Q: The target is a DUF4160 domain-containing protein from Leptolyngbyaceae: MVPTLLQTGDIRILVYPGDHPPIHVHVVTKDRSLEVKINISGSEPIEMRPAKDERMKTTAKHTRQALKLCSDNLEMLRVGAEKYYAAQ

The starting minibinder is: MSEKEKLYAEFKAKYDAIVAMYNNGASRDELDAKVDEFRADLEKAEDARPGSWAAVLQEIRVLLSRLYLLIAQ

Structure prediction before any mutation:
């Protein structure tokens, strides 16, 4: 139901049904203890603030790792997210 | 200058200083410490402000994201 666009080590990059623009991914640890939203709509990935009704937690280390993974895979992640939302 | 513009300018100055450190060959440890300080200052600014500041705080997170990517090279 929730597609994993990339998984490496303890990190998964997901898209969720019902997410709103700008197009973004959720970068989570396997146990879901850390989660950060990364805007992938532009030429570089950008950390997004959680909305006030979201209870995401991240650390500087997790966010840095998330940004690097998204930067290294940006086009693939954007294509995958766009394909998912086009099928919804 | 509005209060939101003043906040952004404060963080832009911190950003520019860290980029200058990078360009001048600062060590990874020095850069990590300064970027950690930037993040801590941003978190403090976020804690002090209501949701009407969300847009400018997000723009400052753009600066932080760029710093993380810069030092990852």
């Amino acid at each position: 139901m929730v597609p994993t666009l990339l998984q490496t080590g303890d990190i998964r990059i997901l898209v969720y049904p019902g997410d709103h623009p700008p197009i973004h991914v959720h970068v989570v640890t396997k146990d879901r203890s850390l989660e950060v939203k990364i805007n992938i709509s532009g030429s570089e990935p950008i950390e997004m603030r959680p909305a006030k009704d979201e209870r995401m937690k991240t650390t500087a280390k997790h966010t840095r790792q998330a940004l690097k993974l998204c930067s290294d895979n940006l086009e693939m992640l954007r294509v995958g997210a766009e394909k998912y939302y086009a099928a919804q | 200058m509005s209060e939101k513009e003043k906040l952004y300018a404060e963080f832009k100055a911190k950003y520019d200083a860290i980029v200058a450190m990078y360009n001048n060959g600062a060590s990874r440890d020095e850069l990590d410490a300064k970027v950690d300080e930037f993040r801590a200052d941003l978190e403090k600014a976020e804690d002090a402000r209501p949701g009407s500041w969300a847009a400018v705080l997000q723009e400052i997170r753009v600066l932080l994201s760029r710093l993380y990517l810069l030092i990852a090279q």

A: All structures and outcomes here are model predictions, untested by experiment.

Q: Binder Ala72, in helix 3, only grazes target Lys68. What does p.Ala72Leu do to predicted binding?

A: It strengthens predicted binding, and this design becomes the baseline. Leucine rests against target Lys68, and binder Asp36 gains a salt bridge to target Arg64. The longer side chain may help in this setting by covering the lysine's hydrocarbon stem.

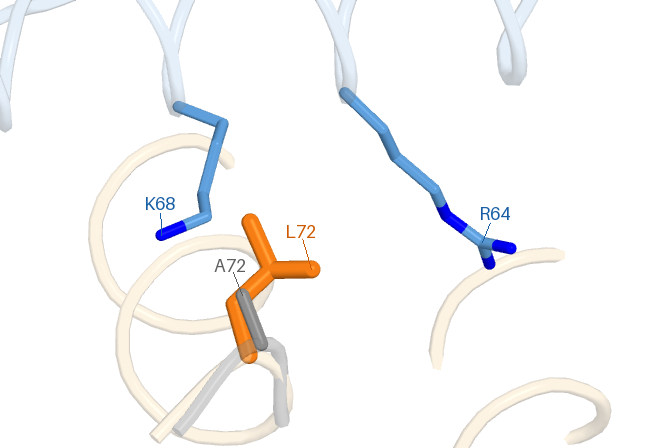
p.Ala72Leu beside target Arg64 and Lys68, with the old side chain gray, the new one orange and target residues blue. These views use one predicted model apiece and draw its polar contacts as dashes; the text follows the consensus of the predictions, so the two can differ.

Q: Binder Arg28, in helix 2, has no stable contact, while Tyr68, in helix 3, lies against target Thr63, Arg64 and Leu67. Are p.Arg28Lys and p.Tyr68Arg together tolerated without loss of predicted affinity?

A: Yes, predicted affinity even improves, and both enter the baseline. Binder Arg68 still touches target Thr63 and Leu67 and pairs with target Glu47, replacing binder Arg39 there. Binder Lys28 meets target Arg64 despite their like charges. Arginine's mix of packing and charge plausibly helps at 68, but neither mutation is tried alone.

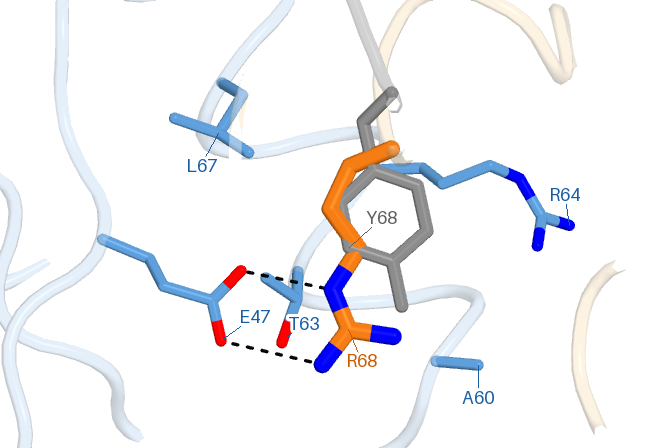
p.Tyr68Arg among target Glu47, Ala60, Thr63, Arg64 and Leu67.

Q: Binder Glu43, in helix 2, touches target Arg49 and shares a backbone hydrogen bond with it. Binder Ser65, in helix 3, hydrogen-bonds to the target's Glu47 backbone and touches its Leu67. Is the design with p.Glu43Phe and p.Ser65Asp predicted to be the better binder?

A: No, it is predicted far worse, and the binder shifts position. Binder Phe43 still contacts target Arg49, Asp65 merely brushes target Ile46, and both hydrogen bonds disappear. Either loss could contribute, so the baseline keeps both residues.

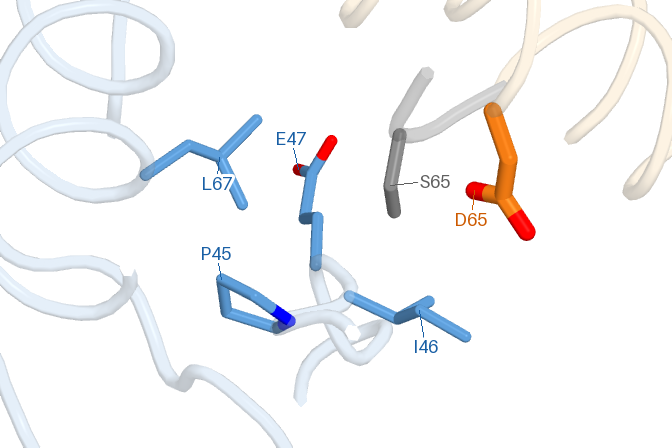
p.Ser65Asp near target Pro45, Ile46, Glu47 and Leu67.

Q: Binder Leu64, in helix 3, leans on target Glu47, while Glu43 and Ser65 make those hydrogen bonds. True or false: combining p.Glu43Asp, p.Leu64Asn and p.Ser65Val would boost predicted affinity.

A: False; predicted affinity falls steeply, and the baseline stays. The binder cannot be placed reliably, so its new contacts are unknown. Valine lacks serine's hydroxyl and asparagine is more polar than leucine, but no single cause can be assigned.

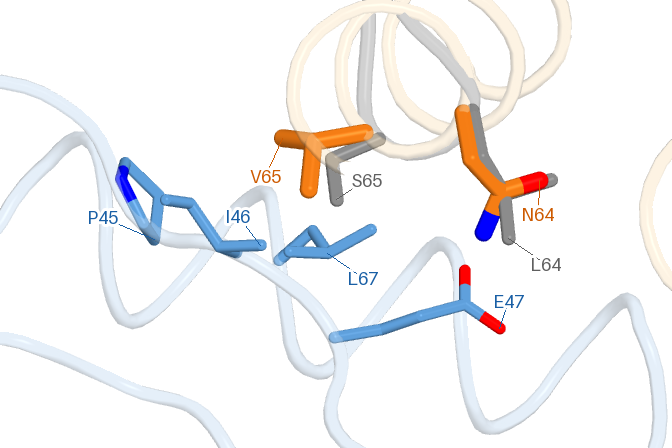
p.Ser65Val and p.Leu64Asn laid onto the earlier design's pose, near target Pro45, Ile46, Glu47 and Leu67.

Q: Take p.Glu43Arg alone, where the binder's glutamate contacts target Arg49. Is this design predicted to bind worse than the baseline?

A: Yes, far worse, so it is dropped. Binder Arg43 hardly reaches target Arg49, the backbone hydrogen bond goes, and binder Arg68 loses its salt bridge to target Glu47. Facing an arginine with another positive charge probably disrupts this patch.

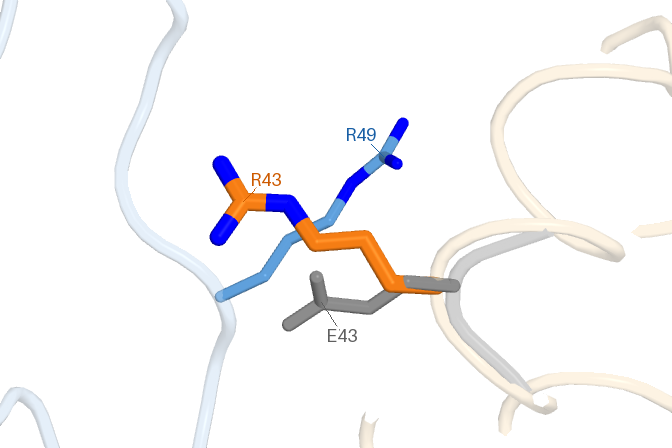
p.Glu43Arg beside target Arg49.

Q: Binder Arg61, in helix 3, hydrogen-bonds to the target's Glu47 backbone and lies against its Arg49, a like charge. What does p.Arg61Gln do to predicted binding?

A: It weakens predicted binding and is not kept. Binder Gln61 touches target Ile46 instead, and binder Ser65 moves its hydrogen bond from the target's Glu47 backbone to that of Pro45. Arginine's reach and hydrogen bonding seem to outweigh the nearby repulsion.

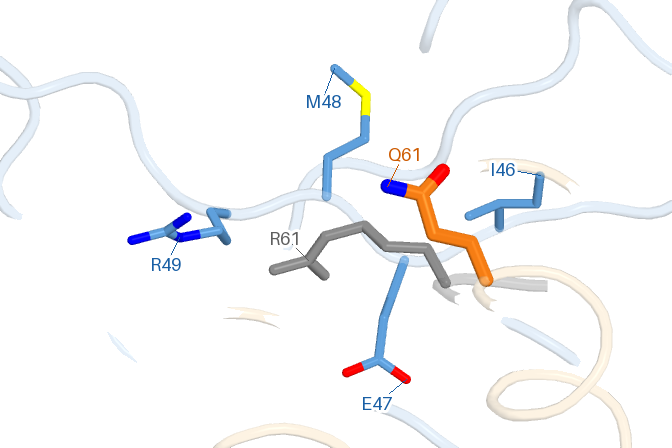
p.Arg61Gln along target Ile46, Glu47, Met48 and Arg49.

Q: Binder Glu43 and Arg61 both touch target Arg49, while terminal Gln73 makes no lasting contact. Are p.Glu43Pro, p.Arg61Phe and p.Gln73Glu together tolerated without loss of predicted affinity?

A: No, much predicted affinity is lost, and none is kept. Binder Pro43 and Glu73 have no stable partners, and Phe61 only skims target Ile46, Glu47 and Arg49. Proline may distort helix 2, and phenylalanine's ring cannot replace arginine's hydrogen bond, though their effects cannot be separated.

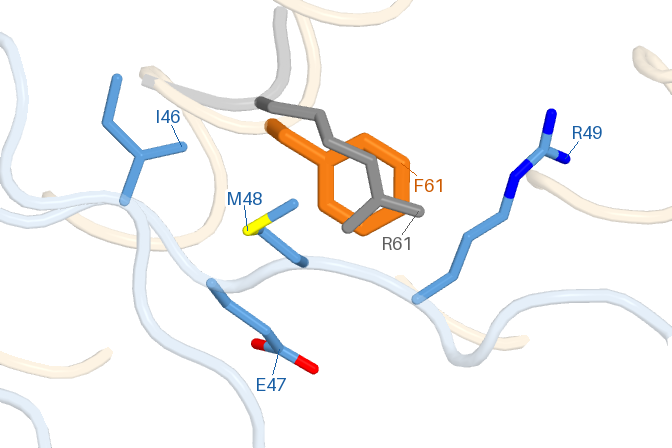
p.Arg61Phe along target Ile46, Glu47, Met48 and Arg49.

Q: Binder Ser65 sits between the target's Glu47 backbone and Leu67. Is the design with only p.Ser65Glu predicted to be the better binder?

A: No, it is predicted far worse, with no trustworthy bound arrangement, so serine stays. The site probably needs a small hydrogen-bond donor, which would also fit the poor designs containing aspartate or valine there.

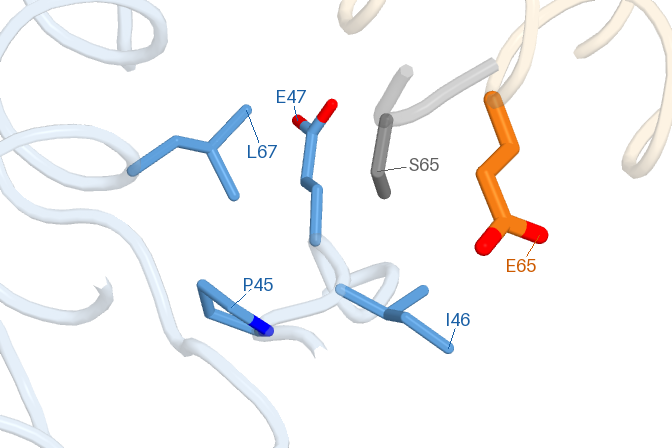
p.Ser65Glu near target Pro45, Ile46, Glu47 and Leu67.

Q: Binder Gln58, in helix 3, lightly brushes target Asn39 and Ile46. True or false: p.Gln58Asn would boost predicted affinity.

A: False; predicted affinity stays about level, and the baseline is unchanged. Asparagine makes the same faint contacts, suggesting that neither amide contributes much.

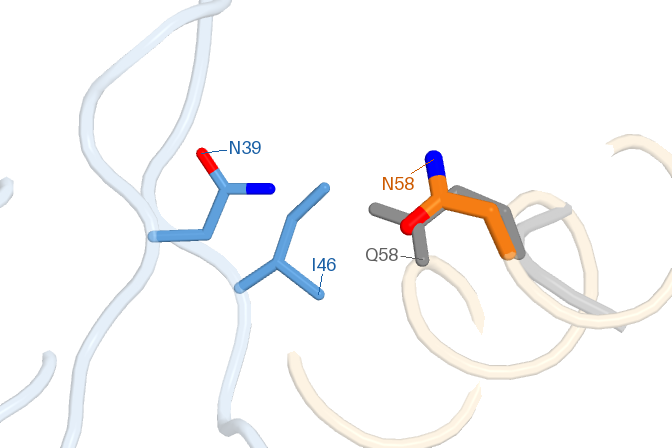
p.Gln58Asn near target Asn39 and Ile46.

Q: Binder Glu43 contacts target Arg49, and Leu69, in helix 3, rests on target Leu67 and Lys68. Is the design with p.Glu43Asp and p.Leu69Ala predicted to bind worse than the baseline?

A: Yes, far worse, and both are discarded. Binder Asp43 forms a salt bridge to target Arg49 but lacks the backbone hydrogen bond. Binder Ala69 loses steady contact, and Arg61 lets go of target Glu47 and Arg49. The new charge pair apparently cannot offset these losses, whichever mutation matters more.

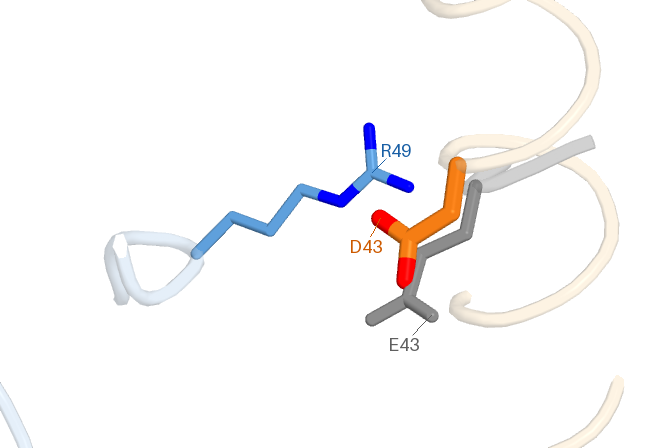
p.Glu43Asp beside target Arg49.

Q: Binder Tyr8, in helix 1, has no stable contact with the target. What does p.Tyr8Glu do to predicted binding?

A: Nothing notable; predicted binding holds steady, and the baseline keeps tyrosine. Glutamate also makes no contact, so the position probably lies too far away to matter much.

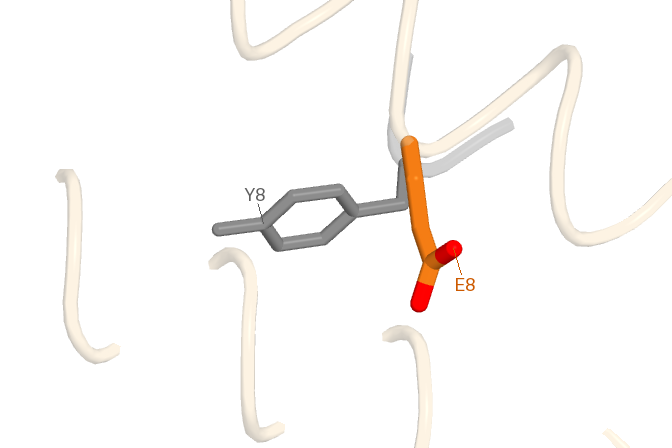
p.Tyr8Glu, with no target residue close enough to draw.

Q: Binder Asp32, in helix 2, touches target Ala60 and forms a salt bridge with target Arg64. Is p.Asp32Glu tolerated without loss of predicted affinity?

A: Yes, predicted affinity is essentially unchanged, though the baseline retains aspartate. Glutamate gives up the contact with target Ala60 but keeps the salt bridge, so charge may matter more than length here.

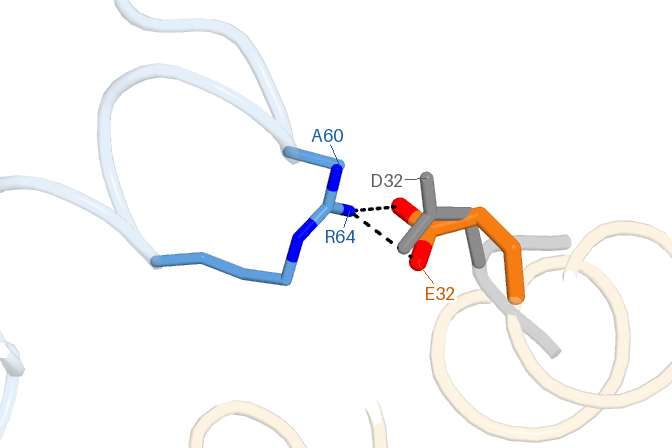
p.Asp32Glu near target Ala60 and Arg64.

Q: In the current baseline, binder Tyr15, in helix 1, and Leu72 have no lasting contacts, while Gln58 grazes target Asn39 and Ile46. Is the design with p.Tyr15Lys, p.Gln58Leu and p.Leu72Ala predicted to be the better binder?

A: Yes, it is predicted better and becomes the baseline. Binder Leu58 settles against target Ile46, the restored Ala72 touches target Lys68, and Lys15 makes no contact. Binder Arg68 and Leu69 also gain contacts with target Arg64 and Ser71, respectively. Hydrophobic packing at 58 is a plausible contributor, but is not isolated. The earlier benefit of Leu72 seems to depend on context.

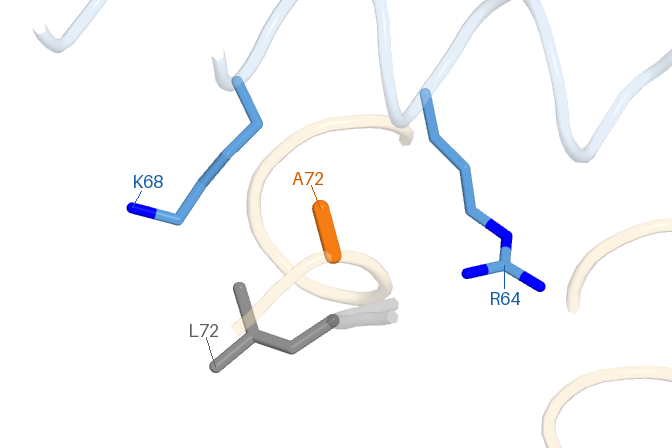
p.Leu72Ala near target Arg64 and Lys68.

Q: Binder Leu58 now rests against target Ile46. True or false: p.Leu58Phe would boost predicted affinity.

A: False; predicted affinity stays about level, so leucine remains. Phenylalanine also covers target Ile46, while binder Arg61 trades its contact with target Arg49 for one with Ile46. Either hydrophobic side chain seems adequate.

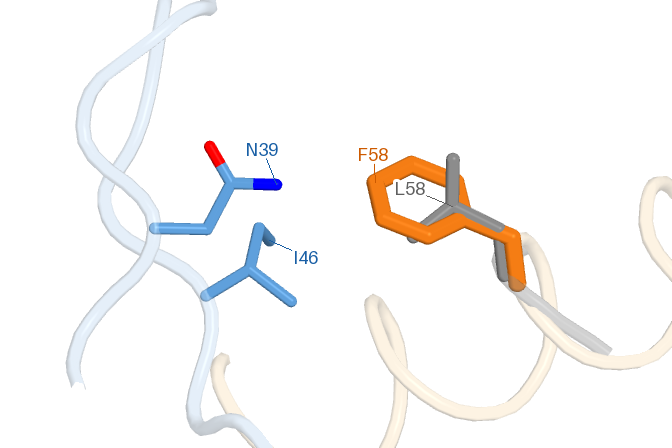
p.Leu58Phe near target Asn39 and Ile46.

Q: Binder Leu69 lies across target Leu67, Lys68 and Ser71. Is the p.Leu69His design predicted to bind worse than the baseline?

A: Yes, it is worse and is set aside. Histidine contacts only target Leu67. Farther away, binder Glu43 loses its backbone hydrogen bond and Leu58 leaves target Ile46. A flat, polar ring probably fills this patch less well than leucine, consistent with the contacts alanine also loses.

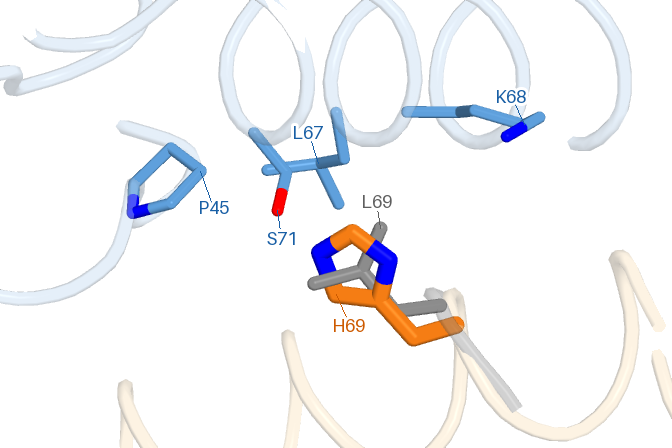
p.Leu69His among target Pro45, Leu67, Lys68 and Ser71.

Q: Binder Lys28 sits near target Arg64, and binder Leu64 touches target Glu47. Binder Arg68 pairs with that glutamate and contacts target Thr63, Arg64 and Leu67. What do p.Lys28Gln, p.Leu64Phe and p.Arg68Leu together do to predicted binding?

A: They weaken predicted binding, and the baseline stands. Binder Gln28 hydrogen-bonds to target Arg64, Phe64 scarcely meets target Glu47, and Leu68 keeps the packing without the salt bridge. Binder Arg39 picks up target Glu47, but Glu43 and Leu58 lose their contacts. Removing the charge at 68 may contribute, although the mutations are not separated.

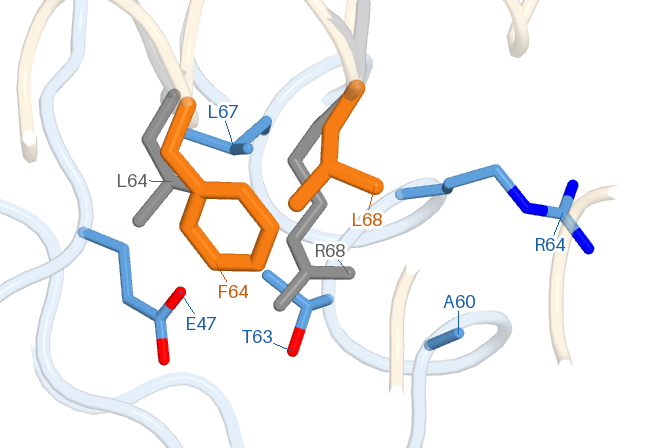
p.Arg68Leu and p.Leu64Phe near target Glu47, Ala60, Thr63, Arg64 and Leu67.

Q: Which design is best overall?

A: The one carrying p.Tyr15Lys, p.Arg28Lys, p.Gln58Leu and p.Tyr68Arg, with position 72 back to alanine. It is predicted to bind far better than the start, with a confidently modelled interface.

Its sequence is: MSEKEKLYAEFKAKKDAIVAMYNNGASKDELDAKVDEFRADLEKAEDARPGSWAAVLLEIRVLLSRLRLLIAQ

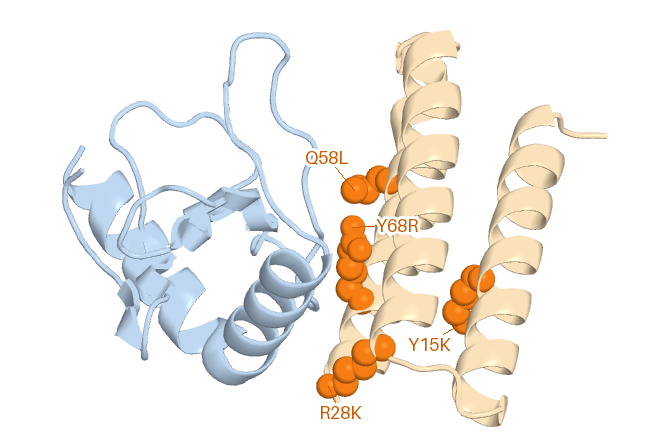
The whole final complex, with the target pale blue, the binder pale orange and side chains that differ from the start as orange spheres.

Q: What does this target want from a binder?

A: The predictions favor gripping the target's loop from Glu44 to Arg49 and its helix from Ala60 to Ser71. On binder helix 3, they favor small Ser65 and long Arg61 for hydrogen bonds to the target's Glu47 backbone, and leucine at 69 against target Leu67, Lys68 and Ser71. Leucine or phenylalanine at binder 58 suits target Ile46, and arginine at binder 68 complements target Glu47, though their advantage over the starting residues appears only alongside other mutations. Binder Val62, Leu64 and Ile71 add packing, and Arg66 pairs with target Glu44.

On binder helix 2, the predictions favor acids facing the target's arginines: Glu43, Glu46 and Asp47 around target Arg49, and either acid at 32 for target Arg64. Every design replacing binder Glu43 or Ser65 fares far worse, so both are best retained. The clearest mutations to avoid, each tried alone, are p.Glu43Arg, p.Ser65Glu, p.Arg61Gln and p.Leu69His.